The target was a HEPN domain-containing protein from Thermococci.

Target sequence: MVNLDELKVNAQEYLEDADYLYNKGHYNSALNLYFKALVAICDYIILRDTGKLPRNHTERFRILEEKYPDIYDIVDFHFNNYRKAYLMRATKEWVEVLKNDVHNLYSQL

Starting nanobody, numbered sequentially along the chain: QVQLVESGGGLVQAGDSLTLSCAASGRTFLIFTMGWFRQHPGKEREFVASIRKYSGRTYYADSVKGRFTISRDDVKNMVYLQMNSLKPEDTAVYYCAASNAVLDPSSASTYQYWGQGTQVTVSS

Backbone model:
């Protein structure tokens, strides 16, 4: 079972690797890693406050919507773009928006 | 970069209504949480209302709840403050502000971009 320290390390590593890929112009890869960082941040907050990890995105969204509506709004918006990256290439503009949101959230852990 | 220009201020009587507008130009408006702040003579800017990016959640200072309504039009890049039942205490310079940060929409320090302000004067 992943613990708080491991979740924070995962978020940090995803974020650092995403920044590297973003700076290389690898926007699809960066988008995926930024989203994984976002998920790790959300799971850190949920585990810290409730003692349990979400099992999937549906459960995560339900908890965020109920307890962290401002974070929910961010995750919900970016999840739609994350799913699109499986079907079409991500734009620099959408990745930059996600990058900013994830860095901002991480800085508050 | 985003540029913000307020309009709609003026002199009104207590009990009147007034609508402030803020036009935004530059970067995509959707990614900004927008706020209205006001500054009374000799005082620091105080929070009035904000409207969150993406969801459009709204937040209001206790002193304006029920009287003021913030709204946004992401197609026209406009944010509005409808002010009803105006009081002399509402006299201030009103500033439109924008932030791409995700938390604390009520703190002035959260906002990176500011308009020049529009004067609202409410006489007794």
């Amino acid at each position: 079972m992943v613990n708080l320290d491991e979740l924070k390390v995962n978020a940090q590593e995803y974020l650092e690797d995403a920044d590297y890929l973003y700076n290389k112009g690898h926007y699809n890869s960066a988008l995926n890693l930024y989203f994984k960082a976002l998920v790790a941040i959300c799971d850190y907050i949920i585990l810290r406050d409730t003692g349990k990890l979400p099992r999937n995105h549906t459960e995560r969204f339900r908890i965020l919507e109920e307890k962290y509506p401002d974070i929910y709004d961010i995750v919900d918006f970016h999840f739609n773009n994350y799913r699109k990256a499986y079907l079409m290439r991500a734009t620099k503009e959408w990745v930059e928006v996600l990058k900013n949101d994830v860095h901002n959230l991480y800085s508050q852990l | 970069q985003v540029q913000l220009v307020e309009s709609g201020g003026g002199l009104v009587q207590a009990g009147d209504s007034l609508t402030l507008s803020c036009a935004a130009s530059g970067r995509t408006f959707l990614i900004f949480t927008m706020g209205w702040f006001r500054q009374h003579p000799g005082k620091e800017r105080e929070f009035v209302a904000s409207i969150r990016k993406y969801s459009g959640r709204t937040y209001y200072a206790d002193s304006v709840k029920g009287r003021f309504t913030i709204s946004r039009d992401d197609v026209k890049n406009m944010v509005y403050l409808q002010m009803n039942s105006l009081k002399p205490e509402d006299t201030a310079v009103y500033y439109c502000a924008a932030s791409n940060a995700v938390l604390d929409p009520s703190s002035a320090s959260t906002y990176q971009y500011w308009g020049q302000g529009t004067q609202v004067t409410v006489s007794s």

All structures and effects on binding were computed, and none was tested by experiment.

## Mutant 1: R52G

R52G removed the side chain of Arg52 in the binder's CDR2, which had lain against target Asp70 and formed a salt bridge with it. Given this mutation, the mutant was expected to surpass the starting design in binding.

Gly52 made no lasting contact, but binder Tyr59 now rested against Asp70. The long arginine may have cost more in crowding or desolvation than its ion pair repaid. R52G was carried forward.

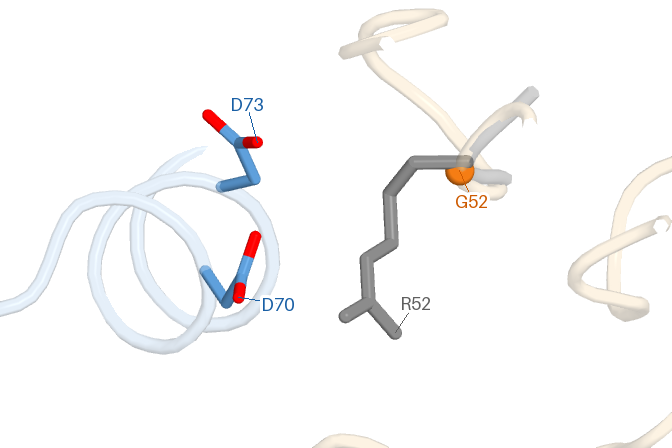
R52G near target Asp70 and Asp73, with the old side chain in gray, the new residue in orange and target residues in blue. Throughout, dashed lines are the polar contacts of just the one model drawn; some don't hold up in repeat predictions, and the text doesn't count them.

## Mutant 2: N100V/A101V/P105I

N100V/A101V/P105I made CDR3 more hydrophobic. Binder Asn100 had formed a backbone hydrogen bond to target Asn104, Ala101 had grazed the same residue, and Pro105 had no steady partner. The predicted effect was affinity-enhancing, and all three mutations were kept.

The binder shifted on the target. Val101 nestled against target Ile74, Asp101, Asn104 and Leu105, with backbone hydrogen bonds to Asn104 and Gln108. Val100 met target Asn104, and Ile105 reached target Pro69. Binder Thr33 and Tyr54 gained hydrogen bonds to target Asp70 and Asp73, respectively, while Arg57 lost its salt bridge to Asp73. Greater nonpolar burial probably helped, although no single mutation could be credited.

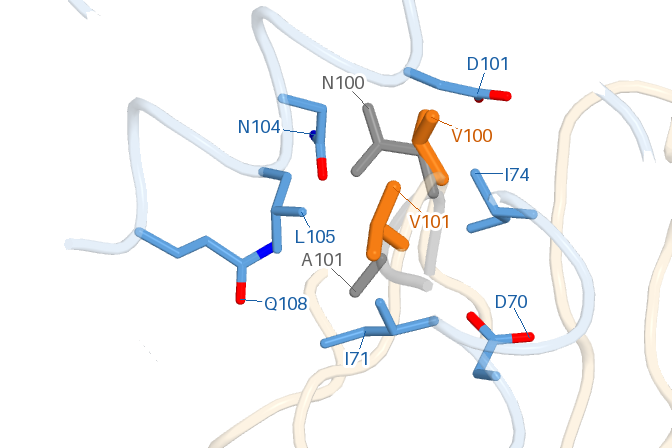
A101V and N100V, with the old binder laid onto the new pose, near target Ile74, Asp101, Asn104, Leu105 and Gln108.

## Mutant 3: L30S/T110N

L30S/T110N changed Leu30 in CDR1, which had no regular contact, and Thr110 in CDR3, which had brushed target Gln108. Predicted affinity was classed as improved, and the mutant became the running best.

Neither new residue touched the target consistently, so the contacts did not explain the gain.

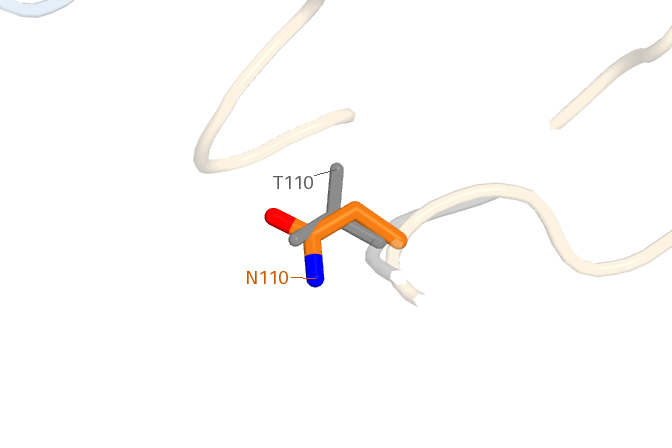
T110N, with no target residue close enough to be drawn.

## Mutant 4: G52R/V102P

G52R/V102P restored arginine in CDR2 and put proline in CDR3. Gly52 had only skimmed target Asp70 and Asp73, while Val102 had pressed against Asp70 and formed a backbone hydrogen bond to it. As a result of the pair, modeled affinity decreased sharply, and both mutations were dropped.

Arg52 formed salt bridges with both aspartates, but Pro102 scarcely reached Asp70. Binder Thr33 also lost Asp70, and Tyr54 lost its backbone bond to Asp73. Proline has no amide hydrogen to donate, and arginine may have crowded its neighbors, so either could have disturbed this network.

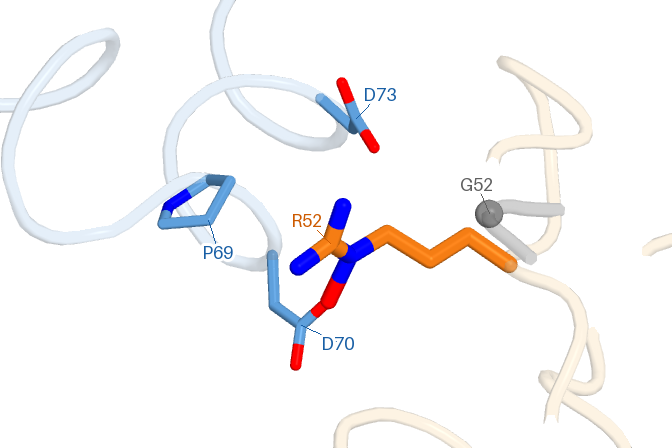
G52R near target Pro69, Asp70 and Asp73.

## Mutant 5: V100I/V102A

V100I/V102A enlarged one CDR3 valine, which had touched target Asn104, and shortened another, which had held target Asp70. Engineered into the running best, the pair was predicted to loosen binding, and it was not kept.

Ile100 and Ala102 retained those contacts, including the backbone bond to Asp70. Binder Ile105 gained contact with Asp70, while Val101 no longer lay against Asn104. The smaller alanine may have supported the loop less well, but its effect was not isolated.

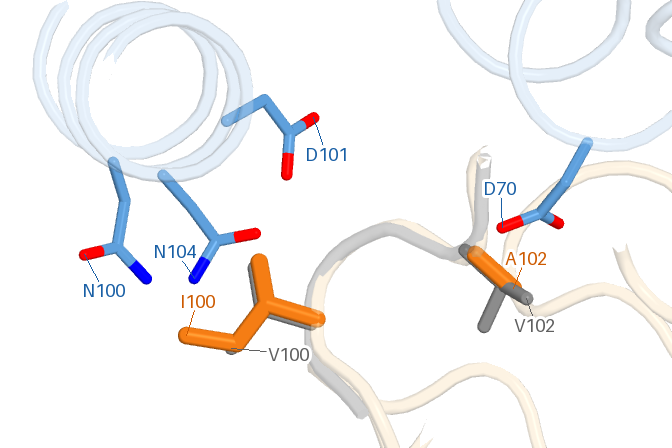
V100I and V102A near target Asp70, Asn100, Asp101 and Asn104.

## Mutant 6: G52L/V100I

G52L/V100I added bulk at binder Gly52, which lay just within reach of target Asp70 and Asp73, and at Val100, which leaned on target Asn104. Given these mutations, the mutant was expected to surpass the running best in binding, and both were carried forward.

Leu52 covered target Pro69, Asp70 and Asp73, and Ile100 touched target Asp101 as well as Asn104. Leucine plausibly filled the space left by glycine without arginine's length or charge, although the two mutations' contributions could not be separated.

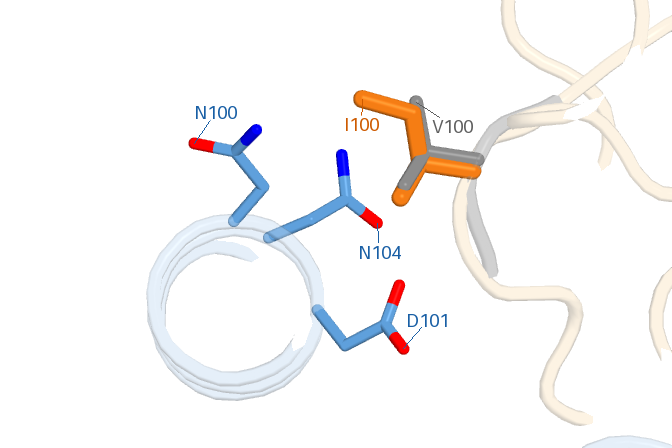
V100I near target Asn100, Asp101 and Asn104.

## Mutant 7: S55G/I100V/L103F

S55G/I100V/L103F altered two loops. Ser55 in CDR2 had hydrogen-bonded to target Asp73 through both backbone and side chain. In CDR3, Ile100 had touched target Asp101 and Asn104, and Leu103 had touched target Ile45 and Gln108. The predicted effect was strongly affinity-reducing, so the running best stood.

The mutant could not be placed reliably on the target. Loss of the serine hydroxyl and a poor fit of the rigid phenyl ring were both possible causes.

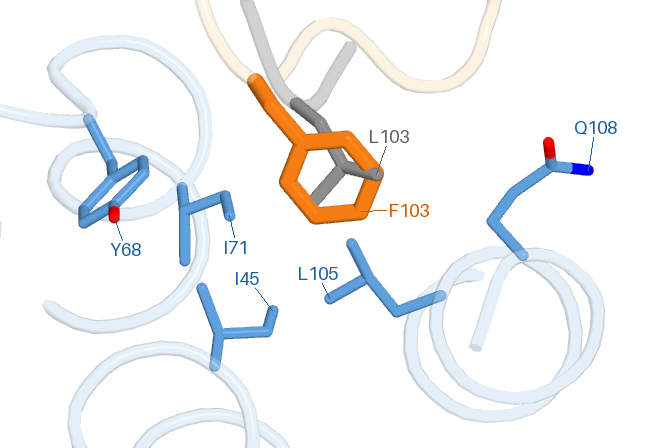
L103F near target Ile45, Tyr68, Ile71, Leu105 and Gln108.

## Mutant 8: T33V/R57G

T33V/R57G replaced Thr33 in CDR1, which had hydrogen-bonded to target Asp70, and Arg57 in CDR2, which by now formed a salt bridge with target Glu65. Predicted affinity was classed as compromised, and the mutant was set aside.

Val33 still touched Asp70 but lacked a hydroxyl to bond with it, and Gly57 had no partner. Binder Val101 and Val102 also lost some contacts. Removing two polar interactions probably explained the decline, in unknown proportions.

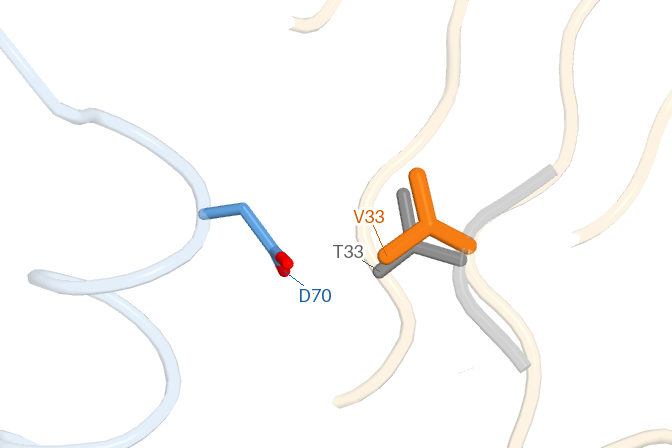
T33V beside target Asp70.

## Mutant 9: I100N/V101T

I100N/V101T introduced polar groups into CDR3. Both old residues had touched target Asp101 and Asn104, and Val101 had also lain against target Ile74 and Leu105. As a result of the pair, computed affinity decreased greatly, and neither mutation was kept.

No dependable binding geometry emerged. Threonine resembles valine in shape, so the cost of burying polar groups was a plausible cause, with the asparagine possibly sharing in it.

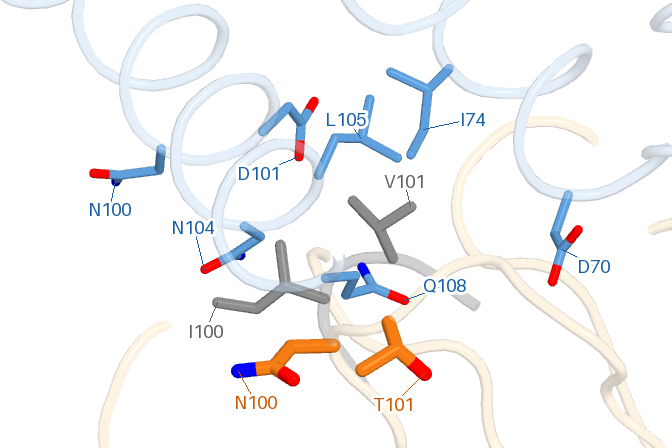
V101T and I100N near target Ile74, Asp101, Asn104 and Leu105.

## Mutant 10: L52P/I100L/V101P

L52P/I100L/V101P changed three aliphatic binder residues. Leu52 had covered target Pro69, Asp70 and Asp73, Ile100 had met target Asp101 and Asn104, and Val101 had touched those two plus Ile74 and Leu105. Built into the running best, the mutations were predicted to loosen binding and were discarded.

Pro52 kept only Asp73, and Leu100 only Asn104. Pro101 retained its backbone hydrogen bonds but lay against just Asp70 and Ile74, while binder Ser55 lost both bonds to Asp73. The prolines probably reshaped their loops and covered the surface less well.

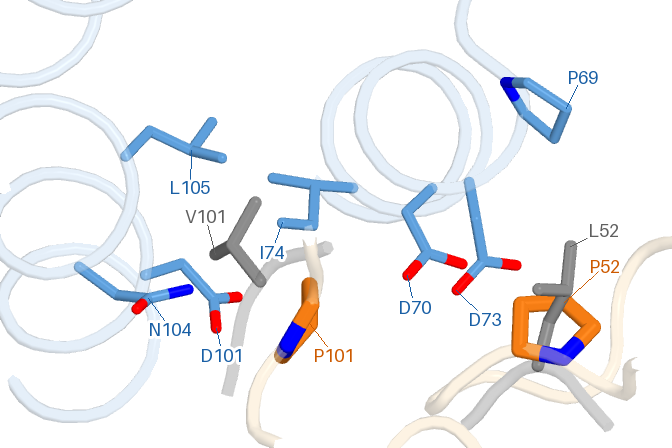
V101P and L52P near target Pro69, Asp70, Asp73, Ile74 and Leu105.

## Mutant 11: S55K/Y59W/I100Y

S55K/Y59W/I100Y enlarged three side chains. In CDR2, Ser55 had bonded to target Asp73 and Tyr59 had rested on target Pro69, while Ile100 in CDR3 had spanned target Asp101 and Asn104. The mutant was expected to fall far short of the running best in binding and was not retained.

Trp59 still met Pro69, but Tyr100 touched only Asn104. Lys55 gave up the hydrogen bonds to Asp73 and paired with target Asp76. Binder Arg57 gained a salt bridge to Asp73, whereas Leu52 and Tyr54 lost hold of that residue. The new ion pairs apparently could not replace a close fit around Asp73.

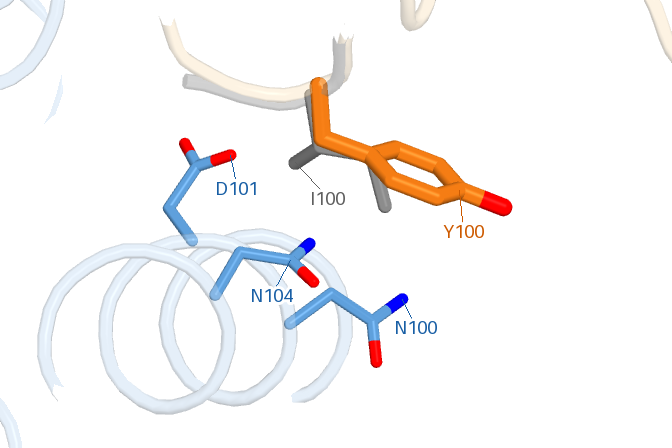
I100Y near target Asn100, Asp101 and Asn104.

## Mutant 12: F29L/L52G/S106D

F29L/L52G/S106D removed the leucine covering target Pro69, Asp70 and Asp73 and changed two residues without steady contacts, Phe29 in CDR1 and Ser106 in CDR3. The predicted effect was affinity-reducing, and the running best was unchanged.

Gly52 only grazed the two aspartates, and Leu29 and Asp106 found no partners. The lost leucine packing was the simplest explanation, although the other mutations could have acted indirectly.

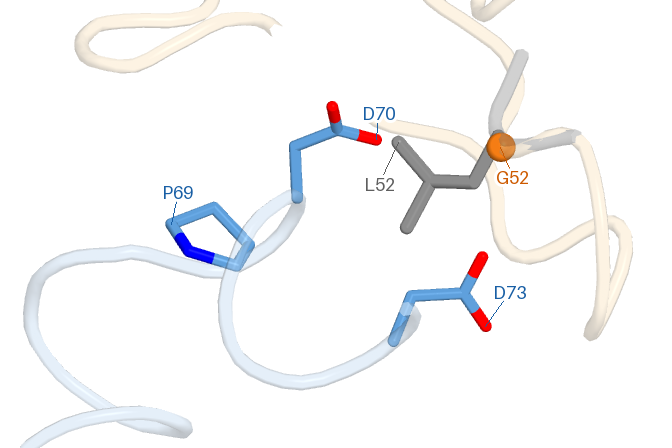
L52G near target Pro69, Asp70 and Asp73.

## Mutant 13: Y54M

Y54M replaced Tyr54 in CDR2, which had lain against target Asp73, Ile74, Phe77 and Val97. Its backbone had bonded to Asp73 and its hydroxyl to target Asp101. Predicted affinity was classed as severely compromised, so tyrosine stayed.

Met54 still touched Asp73, Ile74 and Phe77 but lost Val97 and both hydrogen bonds. Binder Leu52, Arg57 and Val102 also lost contacts. This single mutation suggested that hydrophobicity was insufficient here and that the site favored a rigid ring with a polar tip.

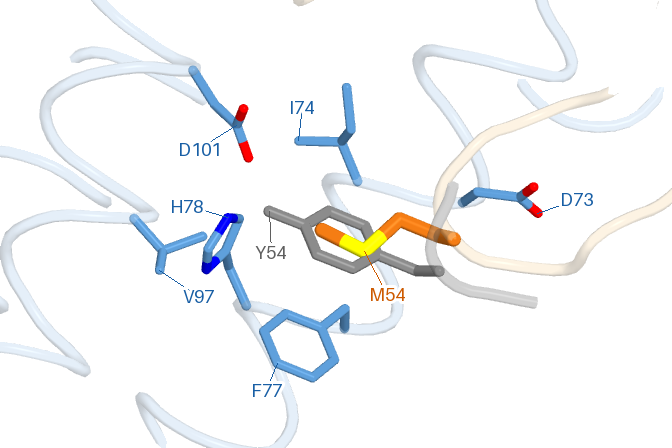
Y54M near target Asp73, Ile74, Phe77, Val97 and Asp101.

## Mutant 14: Y54E

Y54E put a carboxylate in place of the same binder tyrosine, which had stretched across a nonpolar patch between target Asp73 and Asp101. As a result, modeled affinity decreased steeply, and the mutation was rejected.

The mutant had no reliable placement. Glutamate would probably be repelled by both aspartates and poorly solvated against target Ile74 and Phe77.

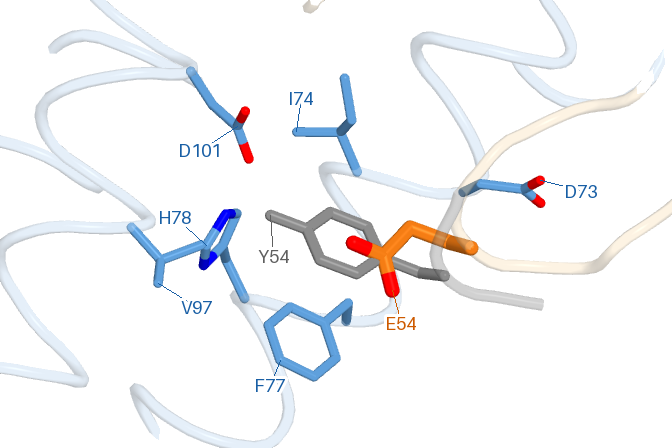
Y54E near target Asp73, Ile74, Phe77, Val97 and Asp101.

## Mutant 15: I100V/L103I

I100V/L103I exchanged aliphatic residues in CDR3, where Ile100 had touched target Asp101 and Asn104, and Leu103 had touched target Ile45 and Gln108. Engineered into the running best, the pair was predicted to leave binding about the same, and it was not adopted.

Ile103 added contacts with target Tyr68, Ile71 and Leu105, while Val100 lost Asp101 and binder Tyr54 lost target Val97. Gains and losses may have canceled. The result also suggested that I100V was not the main cause of the large decline in mutant 7.

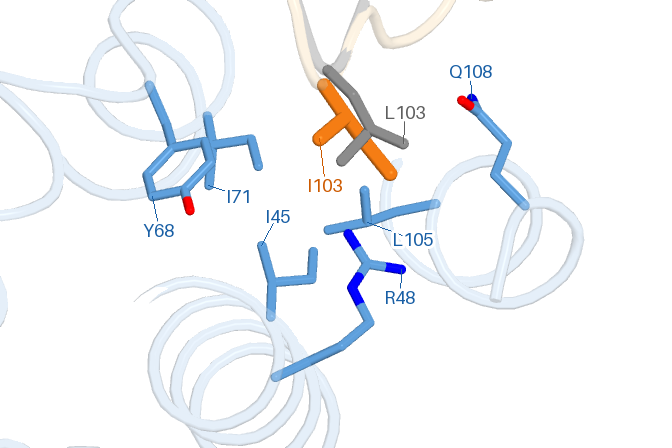
L103I near target Ile45, Tyr68, Ile71, Leu105 and Gln108.

## Mutant 16: T33D/R57Y

T33D/R57Y replaced binder Thr33, the hydrogen-bond partner of target Asp70, and Arg57, the salt-bridge partner of target Glu65. Given these mutations, the mutant was expected to fall far short of the running best in binding, and it was dropped.

No trustworthy complex was obtained. Asp33 would probably face a like charge at Asp70, and tyrosine could not replace the ion pair, but neither effect was tested alone.

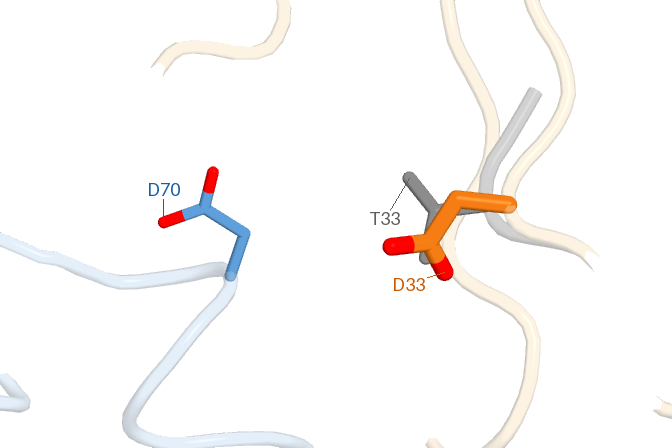
T33D beside target Asp70.

## What the predictions favored

The overall best was mutant 6, which carried L30S/R52L/N100I/A101V/P105I/T110N and was predicted to bind far better than the starting nanobody.

Final sequence: QVQLVESGGGLVQAGDSLTLSCAASGRTFSIFTMGWFRQHPGKEREFVASILKYSGRTYYADSVKGRFTISRDDVKNMVYLQMNSLKPEDTAVYYCAASIVVLDISSASNYQYWGQGTQVTVSS

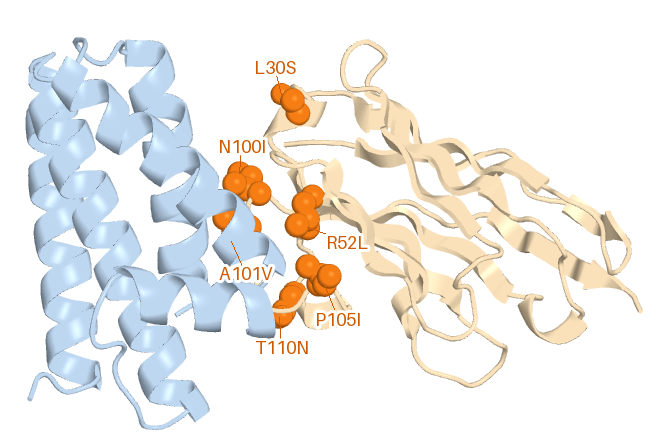
The final complex, with the target in pale blue, the binder in pale orange and side chains that differ from the start as orange spheres.

On this largely helical surface, the predictions favored a binder that covered the nonpolar patches and hydrogen-bonded to the surrounding aspartates. The clearest preference was for binder Tyr54, with its ring against target Ile74, Phe77 and Val97 and its hydroxyl at target Asp101. Other preferences rested mostly on combined mutations. In CDR3 they pointed to aliphatic residues: Val101 against target Ile74 and Leu105, Val102 with its backbone bonded to target Asp70, Ile105 at target Pro69, isoleucine or valine at position 100, and leucine or isoleucine at 103. Around target Asp70 and Asp73, they favored binder Leu52 and the small hydroxyl residues Thr33 and Ser55, with Arg57 reaching target Glu65.

The predictions disfavored designs with acidic residues at binder positions 33 or 54, polar residues at 100 and 101, or prolines at 52, 101 or 102. They also disfavored long basic side chains at 52 or 55, whose salt bridges appeared to be worth less than snug packing and well-placed hydrogen bonds.